# Minibinder variants against a plasmid maintenance system killer protein

The target is a bacterial plasmid maintenance system killer protein.

Target sequence: MIRSFADRDTERLWRRERVASIDPKVQKAAIWKLKMLDAAPTLDTLRVPPGNRLEALNGDREGQFSIRVNDQWRLCFIWNHGGVEDVELVDYH

Starting minibinder sequence: SERALRSRNKRLQKLLDQALNAIANGDYDTYRKKKSKFGKTADEAEEVYLDVDSDELDSEFERIYMAFIGALPSIAKLARKAAAQ

Here is the predicted structure of the unmutated complex.
């Protein structure tokens, strides 16, 4: 279950609001991945489908994980005892 | 296309049913094989899903995927028990 967002644009996507700075196709893909995050009973379930490329992050984002939205965008988040926190749609230019 | 998504959804449902039946029969190897194929088919279906603009087909894909995720805790518990022996 998603407990919090790290930025307003990601929260607006979850609320199904239009975010002008984000391509509509990216919004659909991000919302689908947000649904996966919200429904995931364990971190390991996010390895399905394999295209999620679930990854533990390092450096400035140590303690976070990411899943792929497309070649350009990822969702970064904290997994904490069955919940998802500080969810952020991040441009991986 | 709508046809492509319907085909993928049918395959996902078949793979889910086969995985659940394998666990009910204690066939862990078949379960692992079907789970792997579900993952690949889910990637393919997701690509088609993102191109299709139909609320019914979107909901059908999401329902099938969420049914598989809902089964995983029970399946994982049985798999861990079998692996411990």
């Amino acid at each position: 279950m998603i407990r919090s967002f790290a930025d307003r644009d990601t929260e607006r996507l979850w609320r199904r609001e239009r975010v002008a700075s984000i391509d509509p196709k990216v919004q659909k893909a991000a919302i689908w991945k947000l649904k996966m995050l919200d429904a995931a009973p364990t971190l390991d379930t996010l390895r399905v489908p394999p295209g999620n490329r679930l990854e533990a992050l390092n450096g400035d984002r140590e303690g976070q994980f990411s899943i792929r939205v497309n070649d350009q965008w990822r969702l970064c988040f904290i997994w904490n005892h069955g919940g998802v926190e500080d969810v952020e749609l991040v441009d991986y230019h | 296309s709508e046809r492509a998504l319907r085909s993928r959804n049918k395959r996902l449902q078949k793979l889910l049913d086969q995985a659940l039946n394998a666990i009910a029969n204690g066939d862990y190897d078949t379960y692992r094989k079907k789970k792997s194929k579900f993952g690949k088919t889910a990637d393919e279906a997701e690509e088609v899903y993102l191109d299709v603009d139909s609320d019914e087909l979107d909901s059908e894909f999401e329902r099938i995927y969420m049914a598989f995720i809902g089964a995983l805790p029970s399946i994982a518990k049985l798999a861990r028990k079998a692996a411990a022996q």

All structures here are computed rather than measured, as is every judgment that a replacement strengthens, weakens or preserves binding.

1. As a result of D43F and E62V, predicted affinity decreases sharply. In the starting binder, D43 lies against target P50 and hydrogen-bonds to the backbone of target G51, while E62 rests on target W32 and K35 and forms a salt bridge with the lysine. Neither hydrophobic replacement can make those polar bonds, a plausible cause, though the variant cannot be placed reliably on the target.

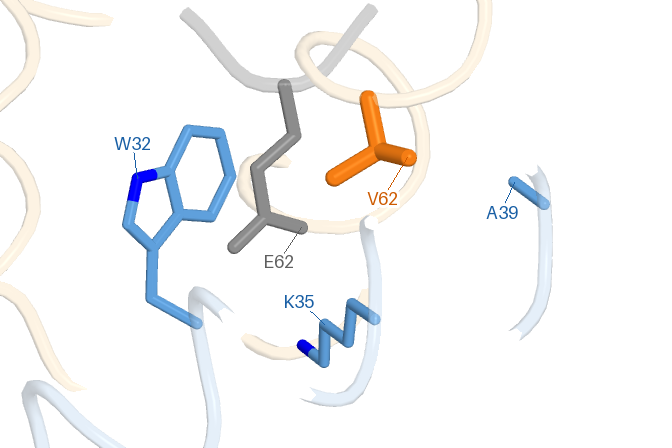
E62V beside target W32, K35 and A39, with the old side chain gray, the new one orange and the target's residues blue. The close-ups each come from a single predicted structure, whose polar contacts are dashed; the text goes by what most predictions agree on, which may be fewer bonds.

2. It would seem that Y65R leaves predicted affinity for the target lower. The tyrosine, on binder helix 3, lies against target W32, M36 and P49. Arginine keeps the M36 contact and hydrogen-bonds to the target backbone at T45 and V48, but leaves W32 and P49, and binder D58 loses its salt bridge to target K28. This nonpolar patch appears to prefer an aromatic ring.

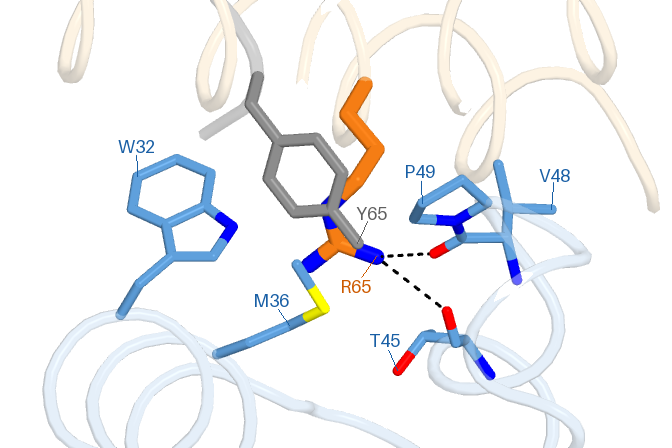
Y65R with target W32, M36, T45, V48 and P49.

3. All told, the variant with V52W and Y65E is predicted to bind the target far more weakly. In the parent sequence, loop residue V52 hydrogen-bonds through its backbone to target K28. The variant has no dependable bound structure. A carboxylate among target W32, M36 and P49 is probably costly, but the bulky tryptophan may contribute too.

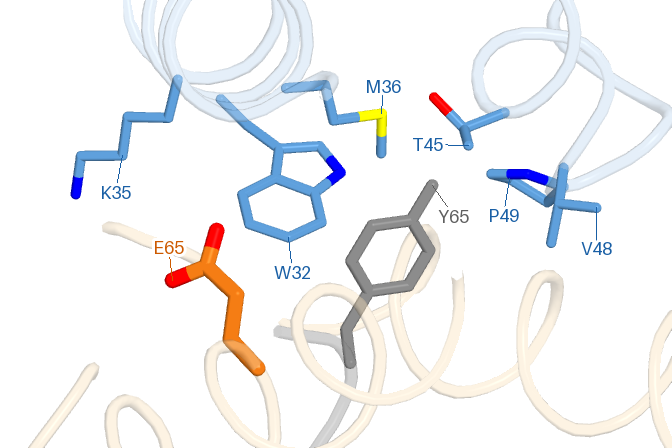
Y65E, overlaid on the parent's pose, with target W32, M36, V48 and P49.

4. As a result of L50W and I69W, computed affinity falls steeply. Binder L50, on helix 2, sits against target K28 and A29, whereas I69, on helix 3, has no lasting contact. No trustworthy complex emerges for the variant, so crowding by one or both large rings is only a possible explanation.

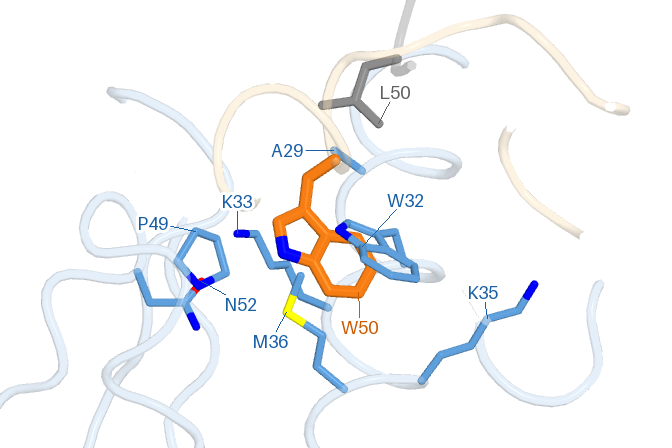
L50W, superimposed on the parent's pose, with target residues including A29, W32 and K33.

5. It would seem that F61W and M66W leave modelled affinity much lower. Both original side chains extend from binder helix 3 onto target W32, and M66 also meets target K35. How the variant would dock is uncertain. The space around the target's tryptophan may be too tight to enlarge both neighbors at once.

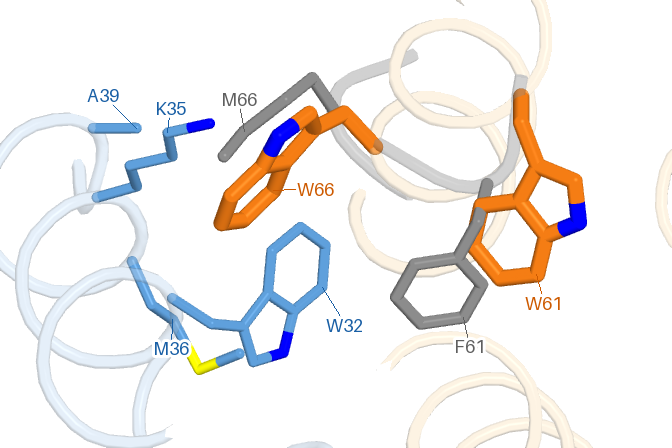
M66W and F61W with target W32, K35, M36 and A39.

6. All told, the variant with G39I and E62I is expected to bind more weakly. Binder G39 only grazes target P49 and P50, and isoleucine there reaches target V48. Binder I62 still lies on target W32 and K35 but cannot form the salt bridge, and binder D43 loses its hydrogen bond to target G51. The lost polar bonds seem to outweigh the added packing.

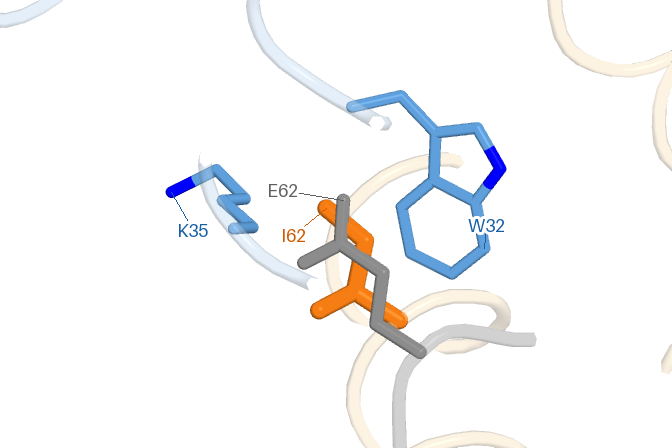
E62I with target W32 and K35.

7. As a result of I75K, predicted affinity increases greatly. The isoleucine, on binder helix 4, makes no consistent contact, while lysine forms a salt bridge with target D44. Binder I69 also settles against target A39. A polar side chain probably suits this position near an acid better than a hydrophobic one, though the salt bridge need not be the whole reason. This variant becomes the parent sequence.

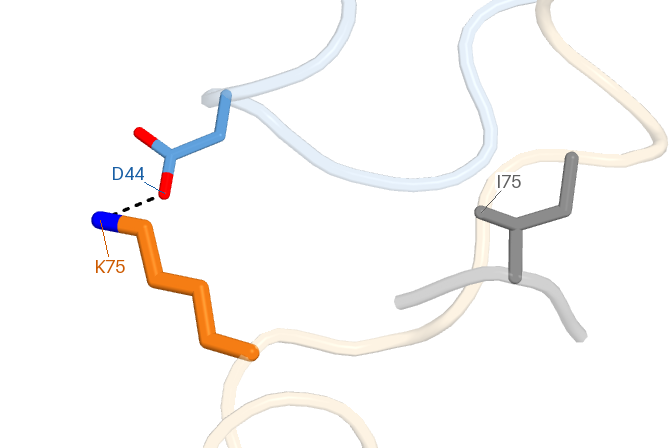
I75K and target D44, with the earlier binder overlaid on the new pose.

8. It would seem that Y49M leaves computed affinity about where it was. Binder Y49, on helix 2, touches target K28 and W32 and hydrogen-bonds to K28 through its backbone. Methionine gives up the packing against K28 but keeps the rest, suggesting that the ring is dispensable here. The parent sequence retains tyrosine.

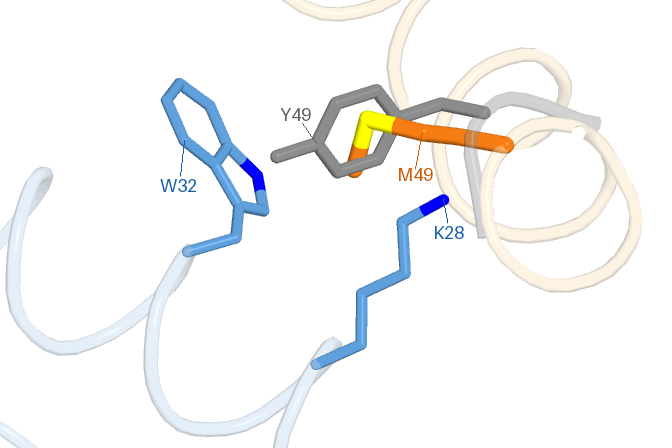
Y49M with target K28 and W32.

9. All told, the D43A variant is predicted to bind far more weakly. Binder D43 fits against P49 and P50 in a target loop and hydrogen-bonds to the backbone of target G51. Alanine merely brushes P49. Made alone, this replacement shows that the aspartate matters, presumably because it both fills the space and accepts the hydrogen bond.

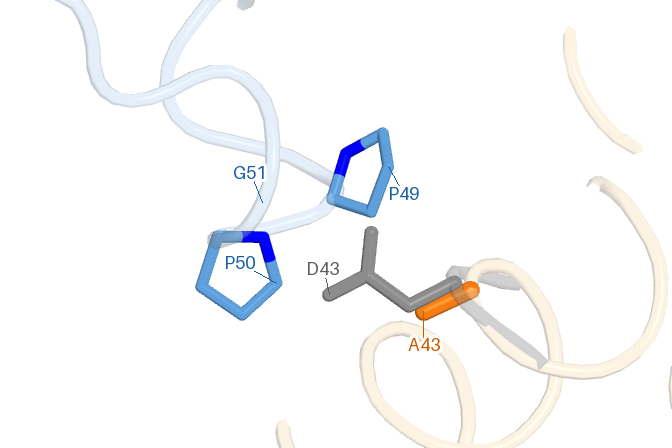
D43A with target P49, P50 and G51.

10. With K40E and K75Q, predicted affinity holds roughly steady. Binder position 40 only skims target P50 with either charge, and Q75 loses the salt bridge to target D44. The contacts do not explain why that loss costs so little: a polar residue at 75 may be enough, or K40E may compensate. Neither replacement is carried forward.

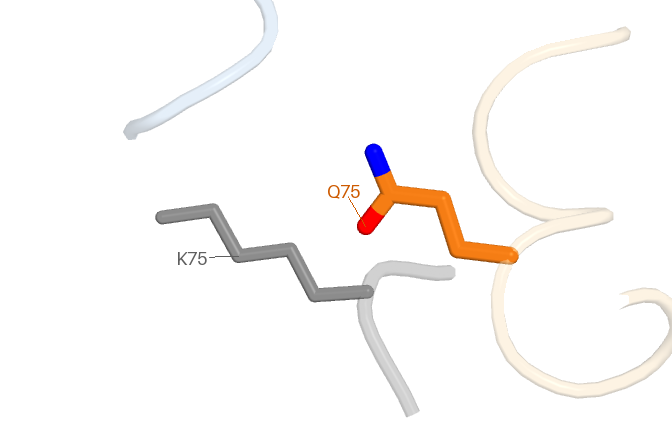
K75Q, with the earlier binder overlaid on the new pose and no target residue near enough to draw.

11. It would seem that V52R leaves expected affinity lower. The backbone hydrogen bond from binder V52 to target K28 gives way to a positive charge close to that lysine. The backbone of binder S54 picks up a bond to K28, but binder D58 loses its salt bridge there, and binder L72 leaves target T45. Repulsion between like charges is the likely cause.

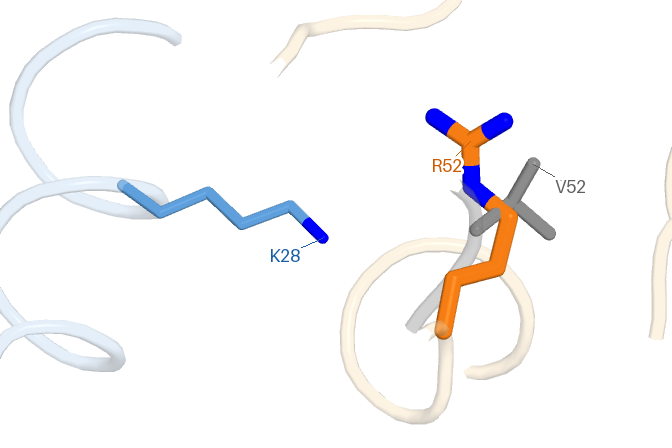
V52R with target K28.

12. All told, the A42T variant is modelled as binding much more weakly. Binder A42, on helix 2, makes only glancing contact with target P49, and the variant has no reliable bound arrangement to inspect. One possibility is that threonine's hydroxyl finds no hydrogen-bond partner beside the nonpolar proline ring.

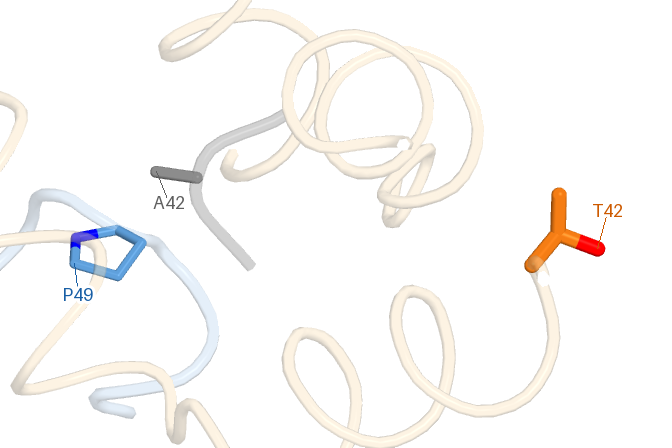
A42T, overlaid on the parent's pose, with target P49.

13. As a result of E62L, computed affinity decreases sharply. Leucine lies against target W32 and K35 but lacks glutamate's salt bridge to that lysine, and binder M66 slips off W32. The variants carrying valine or isoleucine here also fare poorly, so this position appears to need its negative charge as well as packing.

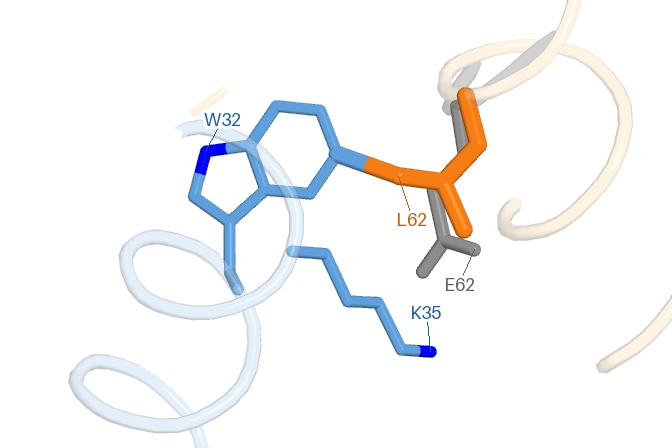
E62L with target W32 and K35.

14. It would seem that the binder replacements K35F and I69H leave predicted affinity far lower. Binder K35 scarcely reaches target V48, whereas phenylalanine covers target V48, P49 and P50. Histidine, however, gives up the contacts of binder I69 with target A39, P41 and T45, and the binder docks differently. Either replacement could be behind the rearrangement.

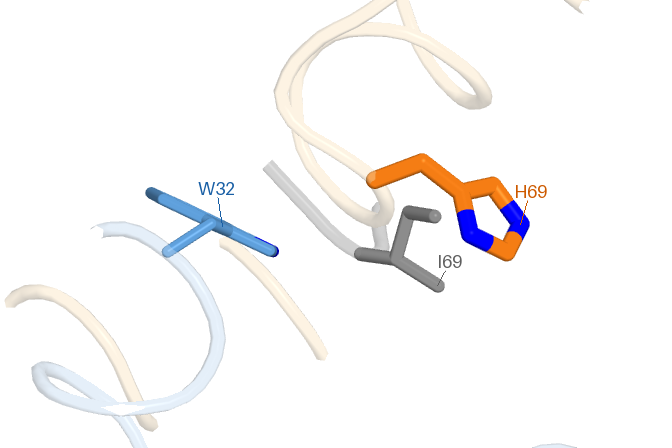
I69H and target W32, with the earlier binder superimposed on the new pose.

15. All told, the variant with A42V and L72M is predicted to bind more strongly. Valine turns a marginal contact with target P49 into real packing. Methionine, in a binder loop, keeps leucine's contact with target T45 and adds target V48. Binder K35 also gains V48, while binder Y65 leaves P49. Fuller nonpolar coverage of this target loop probably helps, though neither replacement can be credited alone. Both enter the parent sequence.

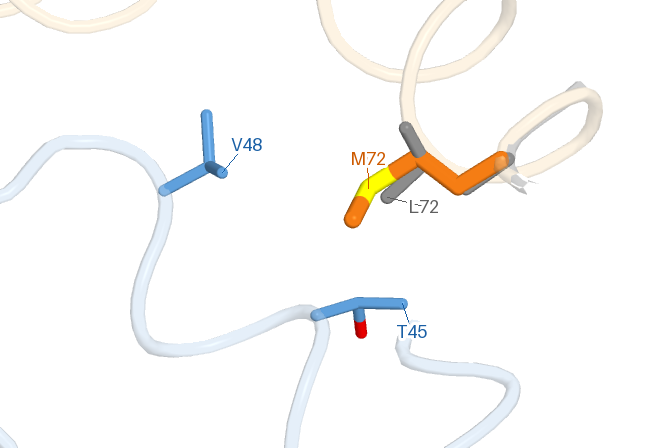
L72M with target T45 and V48.

16. As a result of K40I, modelled affinity drops steeply. Binder K40 hardly meets target P50, and the variant cannot be docked with confidence, so the contacts offer no explanation. Since glutamate is tolerated here alongside K75Q, the position may need a polar, helix-friendly side chain more than a particular charge.

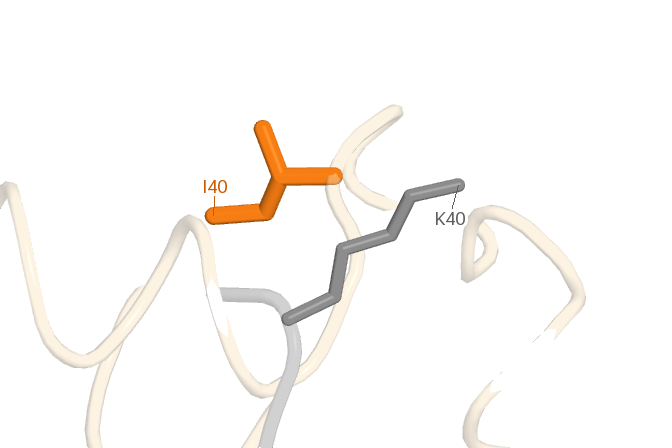
K40I, overlaid on the parent's pose, with no target residue close enough to show.

17. It would seem that D51V and F61S leave computed affinity much lower. Valine removes the salt bridge between binder D51 and target K25, and serine removes the aromatic contact of binder F61 with target W32. The binder shifts, and its L50 also parts from K25. Either loss could matter, and this variant does not separate them.

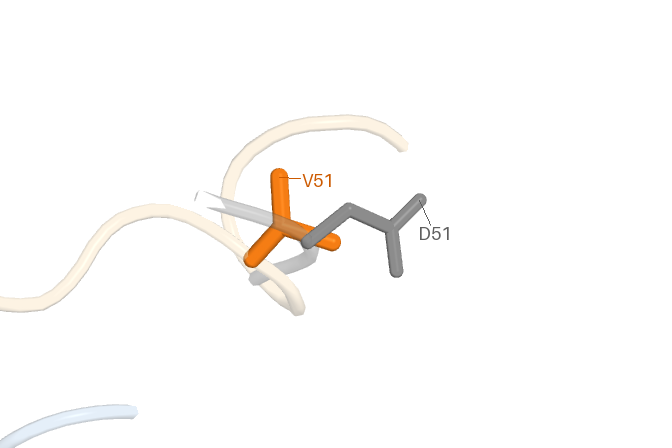
D51V, with the earlier binder overlaid on the new pose and no target residue within drawing range.

18. All told, the variant with S36E and M66F is expected to bind about as strongly as the parent sequence. Binder position 36 has no persistent contact before or after. Phenylalanine meets target W32, K35 and A39 just as methionine does, which may explain the tolerance. Binder I69 trades target A39 for V48, and binder F38 leaves V48. The replacements are not kept.

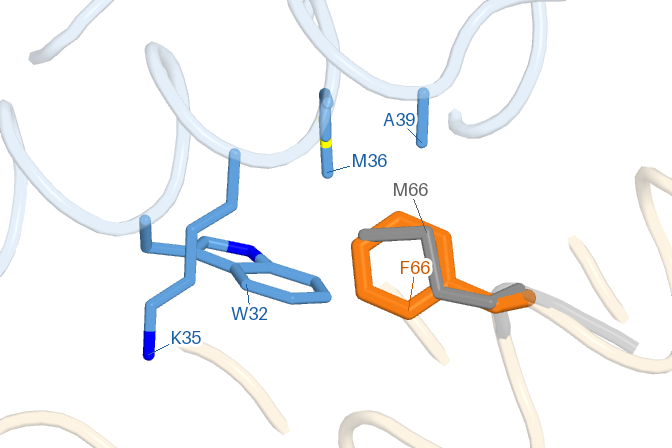
M66F with target W32, K35, M36 and A39.

The best design overall is variant 15, which carries A42V, L72M and I75K and is predicted to bind far more strongly than the starting binder, with a confidently modelled interface.

Final sequence: SERALRSRNKRLQKLLDQALNAIANGDYDTYRKKKSKFGKTVDEAEEVYLDVDSDELDSEFERIYMAFIGAMPSKAKLARKAAAQ

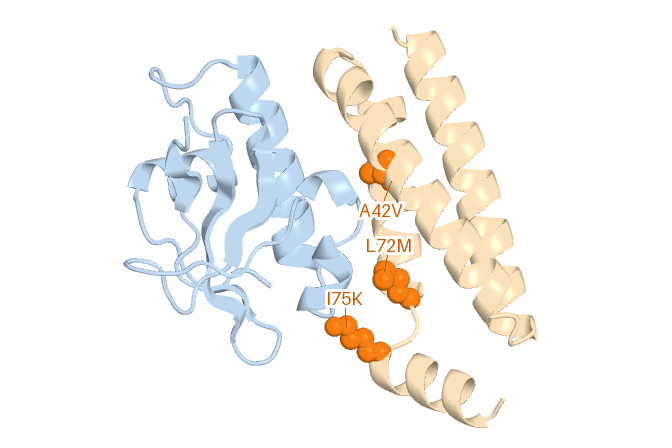
The whole final complex, with the target pale blue, the binder pale orange and the side chains that differ from the start as orange spheres.

The predictions favor a binder that surrounds target W32 with aromatic and other nonpolar side chains, here Y49, F61, Y65 and M66. Methionine is tolerated at 49, as is phenylalanine at 66 alongside S36E, while tyrosine does better than arginine at 65. A neighboring nonpolar group, binder F38, V42, I69 and M72, covers target A39, P41, T45, V48 and P49.

Around that packing, the models favor acids facing the target's lysines: binder E46, D51, D58 and E62 pair with target K33, K25, K28 and K35, respectively. Single replacements argue most strongly for keeping E62, together with binder D43, which bonds to the backbone of target G51. Binder position 75, near target D44, does much better with lysine than isoleucine, although glutamine serves about as well in combination with K40E.

The predictions disfavor hydrophobic replacements for binder D43 or E62, a positive charge at 52 beside target K28, threonine at 42 and isoleucine at 40. Every variant that adds tryptophan also fares badly, though each carries paired replacements, so extra bulk is a suspected cause only.